The target was an RCK N-terminal domain-containing protein from Bacteroidota, possibly represented here by a single domain.

Target sequence: MKKFEILLVVKSTAPVIEKLKNHNNINIHLANDEEQAIDQMSARNIDIIVYEGSADFSLRNKLKSLKTILRPDAEIVEYDERNLNALPDDLKMAMEKINSKYDGMPKFFEGPELD

Starting minibinder sequence: SSKRFKLVAVIPRSQGVIVRAYYDKENNEIALIAIKGGEIKAAIYLKLKNGKIVEVLDVIEEPEEYSEEELLELFEKQQEEDLKRRKKEEEQ

In silico complex, binder last:
């Protein structure tokens, strides 16, 4: 089974990590600021970008623009700290959307072309 | 006008997205404009260090409401304001 590469953007250790750690089909990569998020998106084939929906407006706009530019095939999932129980279903929906898009498409132009 | 930025790359991405990269050698900064279907989808201004992106300096909300030229002019204004602020801080 293919594992999904998930970029989780959080400022500190958060309960969201505990909600996700029991899922065998994901690899979680952490970033606590925009520089780390850029590094992860540049170095890895990130499938899903996860951050809190109430996060700072500036950070959210930066992540959306970075996704469009660096990883246009990636999906964004916003979570609510007050309703973490919804996150697994939201991730499942994002994974299903990705699987329907990627059937047979080559991964030819990823990574450091921006350098 | 926006003559400080030079187009240095046109990068095809997946999903029909094309990224145009505009570089300012004097400040080592880059503007990236993503286009899909003739519409501008993202416009972002970035700082480089050793050829790597290290910081997002500005993001244009609703970039589709501007031309490419207008977007570059906005980034030039932001660059000029940042430079003035840094010089003032150095005097203090």
């Amino acid at each position: 089974m293919k594992k999904f590469e998930i970029l989780l953007v959080v400022k500190s250790t958060a309960p969201v990590i505990e909600k996700l750690k029991n899922h065998n089909n994901i690899n979680i990569h952490l970033a606590n600021d925009e520089e780390q998020a850029i590094d992860q998106m540049s170095a890895r084939n990130i499938d899903i970008i996860v951050y809190e929906g109430s996060a700072d407006f500036s950070l959210r706009n930066k992540l959306k623009s970075l996704k469009t530019i660096l990883r246009p095939d990636a999906e964004i999932v916003e979570y609510d700290e007050r309703n973490l129980n919804a996150l697994p279903d939201d991730l499942k929906m994002a994974m299903e959307k990705i699987n329907s898009k990627y059937d047979g498409m080559p991964k030819f132009f990823e990574g450091p072309e921006l350098d | 006008s926006s003559k400080r930025f030079k187009l240095v790359a046109v990068i095809p991405r997946s999903q029909g997205v094309i990224v145009r990269a505009y570089y300012d050698k004097e400040n080592n900064e880059i503007a990236l404009i993503a286009i899909k279907g003739g519409e501008i989808k993202a416009a972002i201004y970035l700082k480089l260090k050793n050829g790597k992106i290290v910081e997002v300096l500005d993001v244009i909300e609703e970039p589709e409401e501007y031309s490419e030229e207008e977007l570059l002019e906005l980034f030039e204004k932001q660059q000029e304001e940042d430079l003035k602020r840094r010089k003032k801080e150095e005097e203090q």

All structures and binding outcomes described here were predicted by computation, and none came from an experiment.

## Variant 1: positions 56 and 59

Swapping binder Val56 to Arg and Val59 to Tyr gave a binder predicted to be equivalent to the starting design, which remained the baseline. Val56 had rested against the target's Lys62 and Leu66, with a backbone hydrogen bond to Glu34, whereas Arg56 made no lasting contact. Tyr59, like the valine before it, lay against target Asn61 and Lys62. The binder shifted, its Glu61 lost a hydrogen bond to target Asn61, and its Leu57 reached target Ile38 and Lys62, perhaps offsetting the losses.

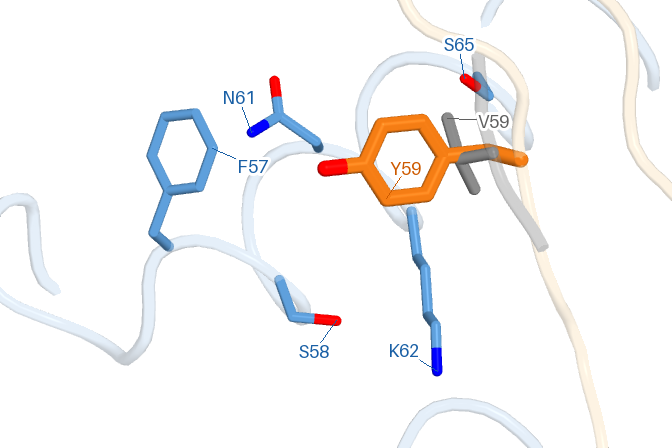
Val59 to Tyr beside target Asn61, Lys62 and Ser65, with the old side chain gray, the new one orange and target residues blue. The close-ups each come from a single predicted structure, whose polar contacts are dashed; some don't hold up in repeat predictions, and the text doesn't count them.

## Variant 2: positions 13 and 57

Upon swapping binder Arg13 to Gln and Leu57 to Phe, the complex was predicted to form more readily, and this variant became the baseline. Gln13 preserved the arginine's hydrogen bond to the backbone of target Ile69 and its contact with Pro72, so neither required a positive charge. Phe57 grazed target Lys62, where the leucine had made no consistent contact. Binder Val56 gained target Ile38 but lost its bond to Glu34, and binder Glu61 lost its bond to Asn61. The gain could not be assigned to either swap alone.

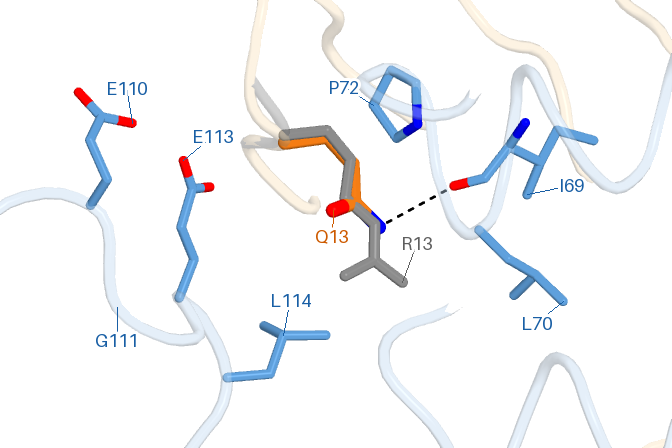
Arg13 to Gln, with target residues including Ile69, Leu70 and Pro72.

## Variant 3: position 42

With binder Ala42 changed to Val, predicted binding was about the same as for the baseline, and alanine was kept. Both side chains sat against Ser65, Thr68 and Ile69 on a target helix. Binder Ile44, Val56 and Val59 lost touch with target Ile69, Ile38 and Asn61, respectively, suggesting that the extra bulk fitted at some cost to neighboring packing.

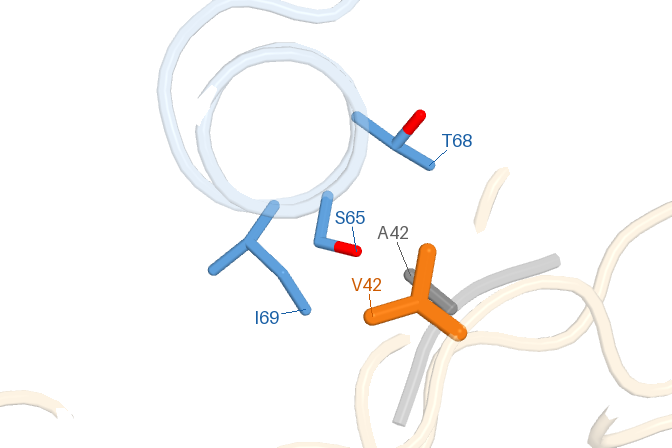
Ala42 to Val opposite target Ser65, Thr68 and Ile69.

## Variant 4: position 57

Swapping binder Phe57 to Tyr made no difference to predicted engagement of the target, so the baseline stood. Either ring only brushed target Lys62 from this loop position, and the added hydroxyl found no partner on the target.

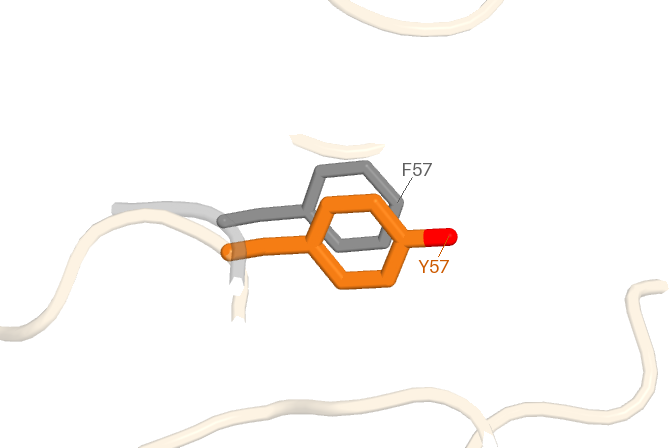
Phe57 to Tyr, with no target residue close enough to be drawn.

## Variant 5: position 43

The binder carrying Ala43 to Val was predicted to hold the target more tightly and became the baseline. Alanine had made no regular contact, and valine only skimmed target Ser65 and Ile69. Around it, binder Ala34 gained contact with target Ile69 and Ile44 with Lys62, while Val56 traded Leu66 for Glu34. Side chains branched at the beta carbon favor strands, so the benefit may have come from a firmer or better seated sheet.

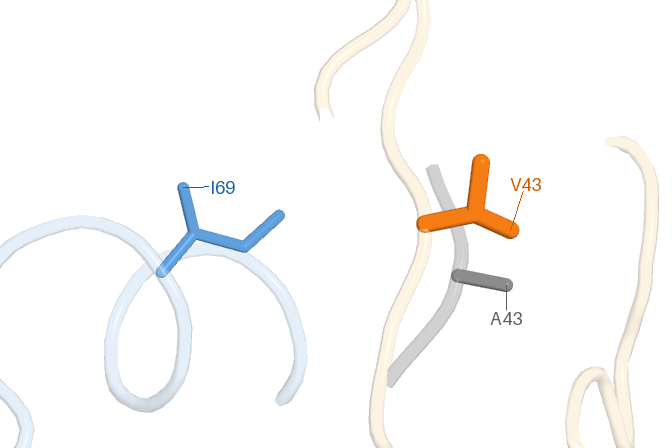
Ala43 to Val near target Ile69.

## Variant 6: position 54

For binder Val54 to Leu, predicted binding was sharply down, and the swap was dropped. Valine had made only glancing contact with target Glu35, yet the leucine variant could not be placed reliably on the target. So slight a contact did not explain the loss. Leucine is longer and lacks beta branching, which may have disturbed the binder's strand.

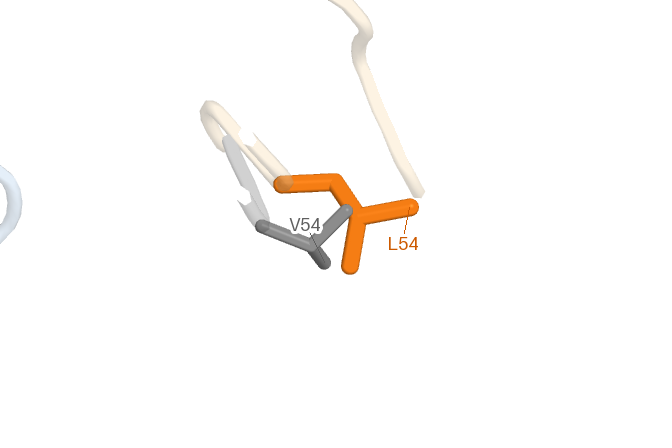
Val54 to Leu, with no target residue within drawing range.

## Variant 7: position 34

Swapping binder Ala34 to Leu gave a severely impaired binder in the prediction, and the baseline was retained. The alanine's methyl group had lain against target Ile69, and with leucine no dependable binding arrangement emerged. Although leucine suits a hydrophobic partner chemically, there was probably too little room for it.

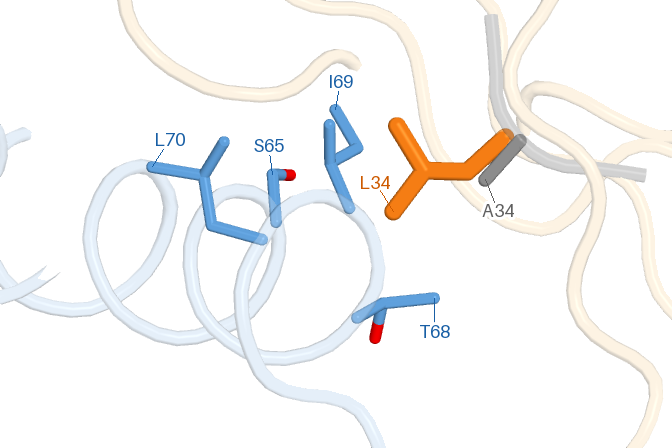
Ala34 to Leu, laid onto the baseline's pose beside target Ser65, Thr68, Ile69 and Leu70.

## Variant 8: position 42

Upon swapping binder Ala42 to Arg, the complex was predicted to form far less readily, so alanine stayed. Its close fit against target Ser65, Thr68 and Ile69 gave way to an uncertain placement of the whole binder. Since valine had been tolerated, the site apparently accepted modest nonpolar growth but not a long, charged side chain.

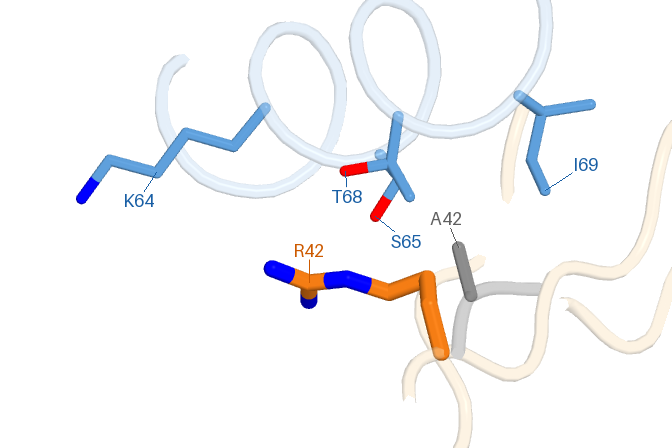
Ala42 to Arg among target Lys64, Ser65, Thr68 and Ile69.

## Variant 9: position 45

With binder Tyr45 changed to Arg, predicted binding was stronger than for the baseline, and the swap was carried forward. Neither residue touched the target consistently, and the only change elsewhere was that binder Ile44 lost contact with target Lys62. The contacts did not account for the gain, which may have arisen within the binder or through longer-range electrostatics.

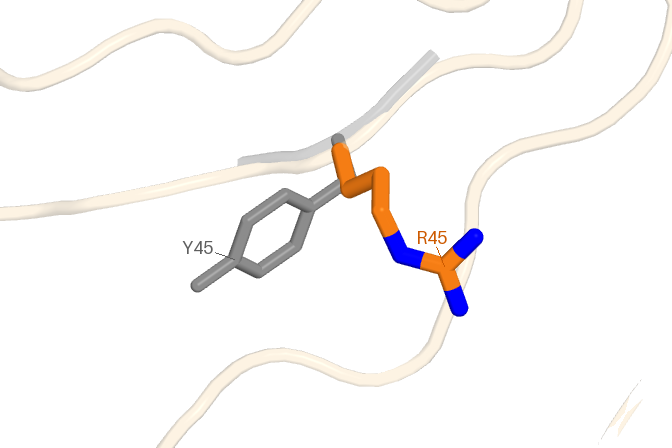
Tyr45 to Arg, with no target residue near enough to appear.

## Variant 10: position 59

Swapping binder Val59 to Gly left predicted engagement unchanged, and valine was retained. Losing the side chain removed its contacts with target Asn61 and Lys62, and binder Glu61 parted from target Phe57. Meanwhile binder Ile44 regained Lys62, and the Val56 backbone formed a hydrogen bond to target Glu35. The packing at position 59 therefore seemed replaceable.

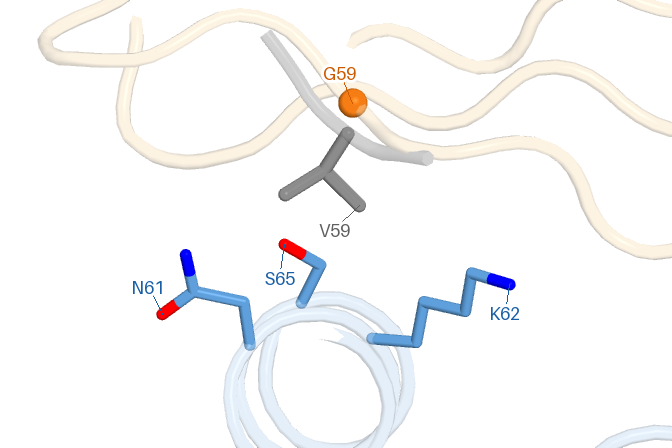
Val59 to Gly beside target Asn61, Lys62 and Ser65.

## Variant 11: positions 15 and 55

The binder carrying Gln15 to Thr and Glu55 to Leu was predicted to hold the target much more loosely, and neither swap was kept. Gln15 had touched target Pro72 and Asp73 and hydrogen-bonded to the latter, while the shorter threonine reached only Pro72. Glu55 had just grazed target Glu35, but Leu55 lay against Glu34, Ile38, Lys62 and Leu66, and binder Lys52 gained a salt bridge to target Asp39.

Elsewhere, binder Val17, Val19 and Ile44 lost target Pro72, Ile69 and Leu66, respectively. New packing at one end of the interface may have come at the expense of the other, though the two swaps were not separated.

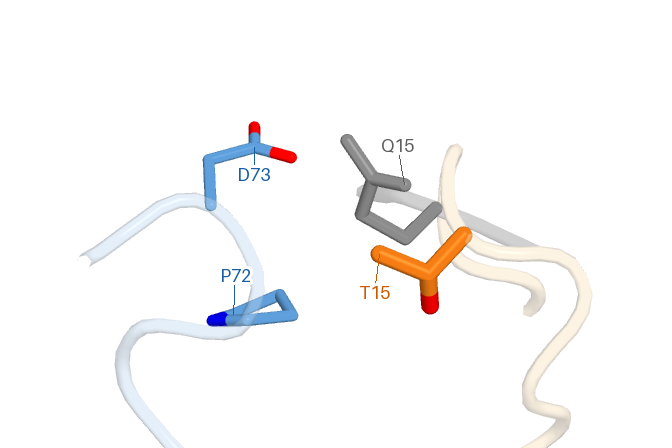
Gln15 to Thr beside target Pro72 and Asp73.

## Variant 12: position 56

For binder Val56 to Trp, predicted binding was steeply down, leaving the baseline in place. Valine had touched target Glu34, Glu35 and Lys62. Tryptophan gave up Glu35, added Ile38 and Leu66, and preserved a backbone hydrogen bond to Lys62. These contacts looked favorable and did not explain the loss. One possibility was that the rigid indole fitted awkwardly between the target helices, whereas the flexible arginine of variant 1 could move aside.

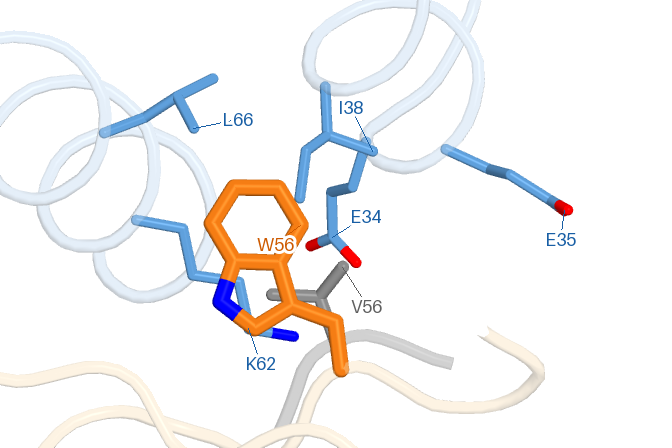
Val56 to Trp among target Glu34, Glu35, Ile38, Lys62 and Leu66.

## Variant 13: positions 43 and 61

Swapping binder Val43 to Thr and Glu61 to Leu gave a binder predicted to be improved, which became the baseline. Thr43 kept valine's branched shape and its faint contact with target Ser65 and Ile69. Glu61 had lain against target Phe57, and Leu61 retained that contact while adding target Asn61. A nonpolar side chain plausibly suited the aromatic ring better than a carboxylate did, but neither swap was tested alone.

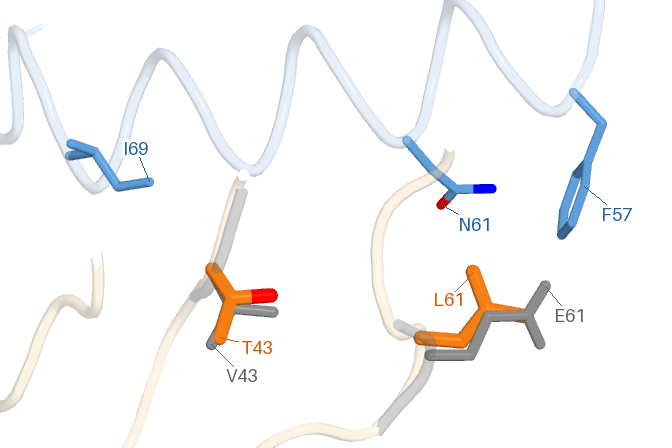
Glu61 to Leu and Val43 to Thr, with target Phe57, Asn61 and Ile69.

## Variant 14: positions 32 and 58

Upon swapping binder Leu32 to Asn and Asp58 to Asn, the complex was predicted to form much less readily, and both swaps were discarded. Leu32 had covered target Ile69, while Asp58 had made a hydrogen bond to target Ser58 and a salt bridge to Lys62. The variant had no trustworthy modelled position. One swap put a polar amide beside a hydrophobic residue and the other removed a paired charge, so either could have been responsible.

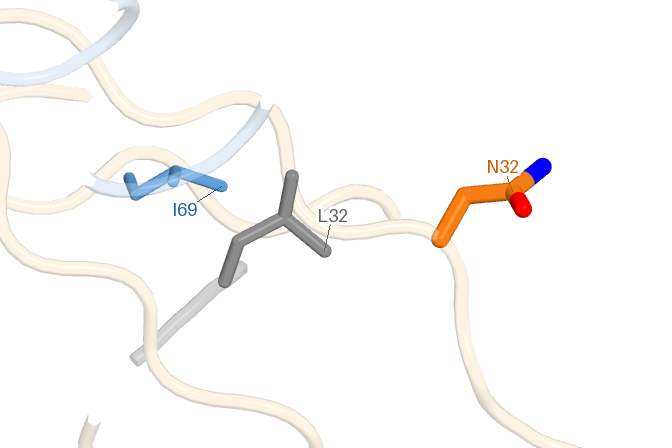
Leu32 to Asn, laid onto the baseline's pose beside target Ile69.

## Variant 15: positions 34 and 46

With binder Ala34 changed to Val and Leu46 to Phe, predicted binding was far weaker than for the baseline, which was kept. Ala34 had abutted target Ile69 and Leu46 had lightly touched Ile38, but the variant could not be positioned with confidence. The result agreed with the crowding inferred for leucine at position 34, although Phe46 may also have contributed.

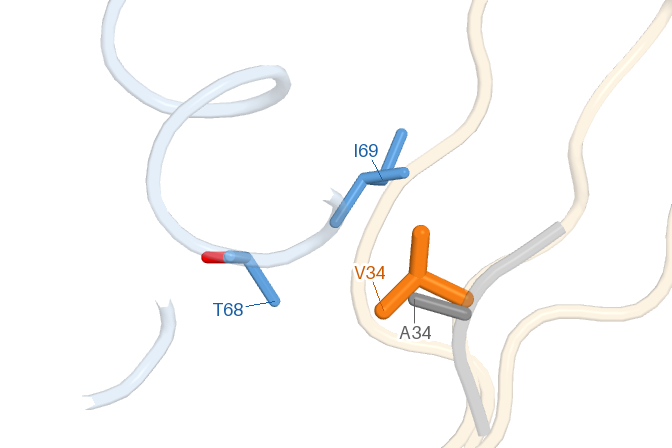
Ala34 to Val, laid onto the baseline's pose beside target Thr68 and Ile69.

## Variant 16: positions 56 and 59

Swapping binder Val56 to Gln and Val59 to Gln caused a large loss in predicted engagement, and both valines stayed. Together they had covered target Glu34, Glu35, Asn61 and Lys62, whereas the glutamines yielded no reliable complex. Losing nonpolar cover around Lys62 at both positions may have been too costly, since the tolerated variants 1 and 10 each kept side-chain packing at one of them.

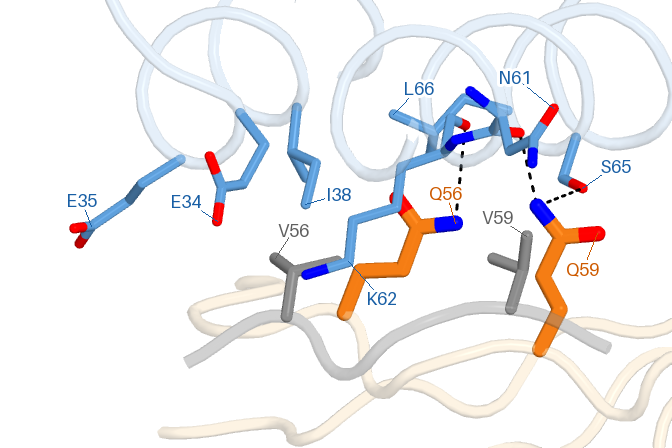
Val56 to Gln and Val59 to Gln, with target residues including Glu34, Glu35, Asn61 and Lys62.

## Variant 17: position 54

The binder carrying Val54 to Thr was predicted to hold the target just as the baseline did, and the swap was not adopted. Threonine made the same marginal contact with target Glu35. It is polar but shaped like valine, so the contrast with leucine suggested that size and branching mattered more here than hydrophobicity.

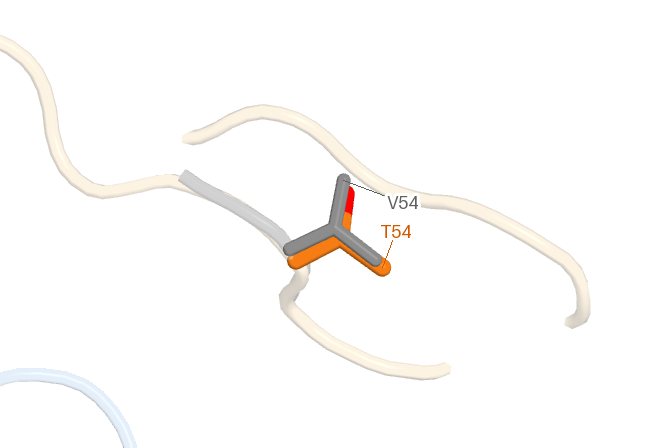
Val54 to Thr, with no target residue close enough to be shown.

## Variant 18: positions 53 and 58

For binder Ile53 to Pro and Asp58 to Arg, predicted binding was down by a wide margin, and the baseline stood. Ile53 had rested against target Ile38, and Asp58 had bonded to Ser58 and Lys62. No convincing placement was found for the variant. Proline lacks the backbone NH used in strand pairing, and arginine brought a like charge toward Lys62, so either swap might have done the damage.

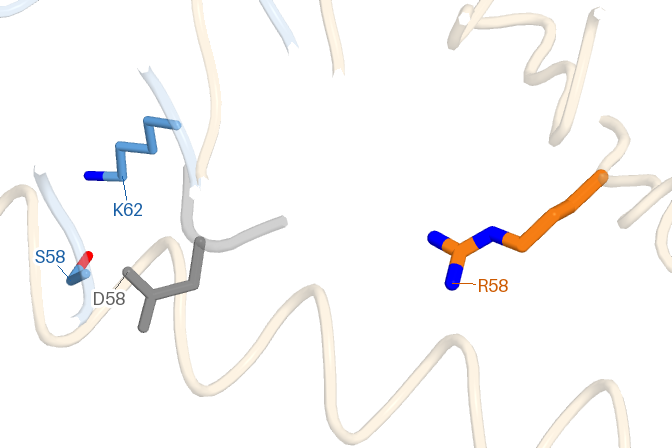
Asp58 to Arg, laid onto the baseline's pose beside target Ser58 and Lys62.

## What the predictions favored

The best design was variant 13, which had a confidently modelled interface and was predicted to bind far better than the start. It carried Arg13 to Gln, Ala43 to Thr (by way of Val), Tyr45 to Arg, Leu57 to Phe and Glu61 to Leu.

Final sequence: SSKRFKLVAVIPQSQGVIVRAYYDKENNEIALIAIKGGEIKATIRLKLKNGKIVEVFDVILEPEEYSEEELLELFEKQQEEDLKRRKKEEEQ

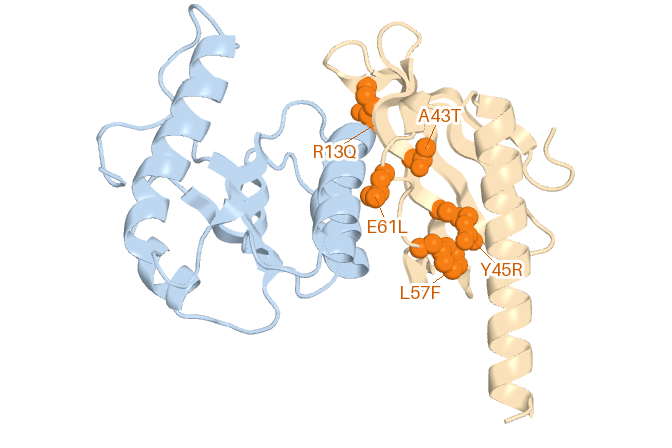
The final complex, with the target pale blue, the binder pale orange and side chains that differ from the start shown as orange spheres.

The predictions favored a nonpolar sheet laid over the target helix bearing Ser65, Leu66, Thr68 and Ile69. Binder Val19, Leu32, Ala34, Ala42 and Ile44 surrounded target Ile69, with alanine preferred at position 34 and alanine or valine accepted at 42. At one end, binder Gln13 hydrogen-bonded to the Ile69 backbone, Ser14 and Gln15 bonded to target Asp73, and Val17 met Pro72.

At the other end, the favored design set Ile53 against target Ile38, a compact Val56 and an acidic Asp58 against Lys62, and Leu61 against target Phe57. Binder positions 43 and 54, which hardly touched the target, did well with small beta-branched residues, while 57 and 59 allowed some variation.

The predictions argued against enlarging Ala34 and against Arg42, Leu54, Trp56 or glutamines at both 56 and 59. They also cautioned against replacing Gln15, Leu32, Ile53 or Asp58, though that evidence came only from paired swaps. Extra contacts alone did not improve predicted binding, and the target appeared to favor side chains that fitted without disturbing the sheet around them.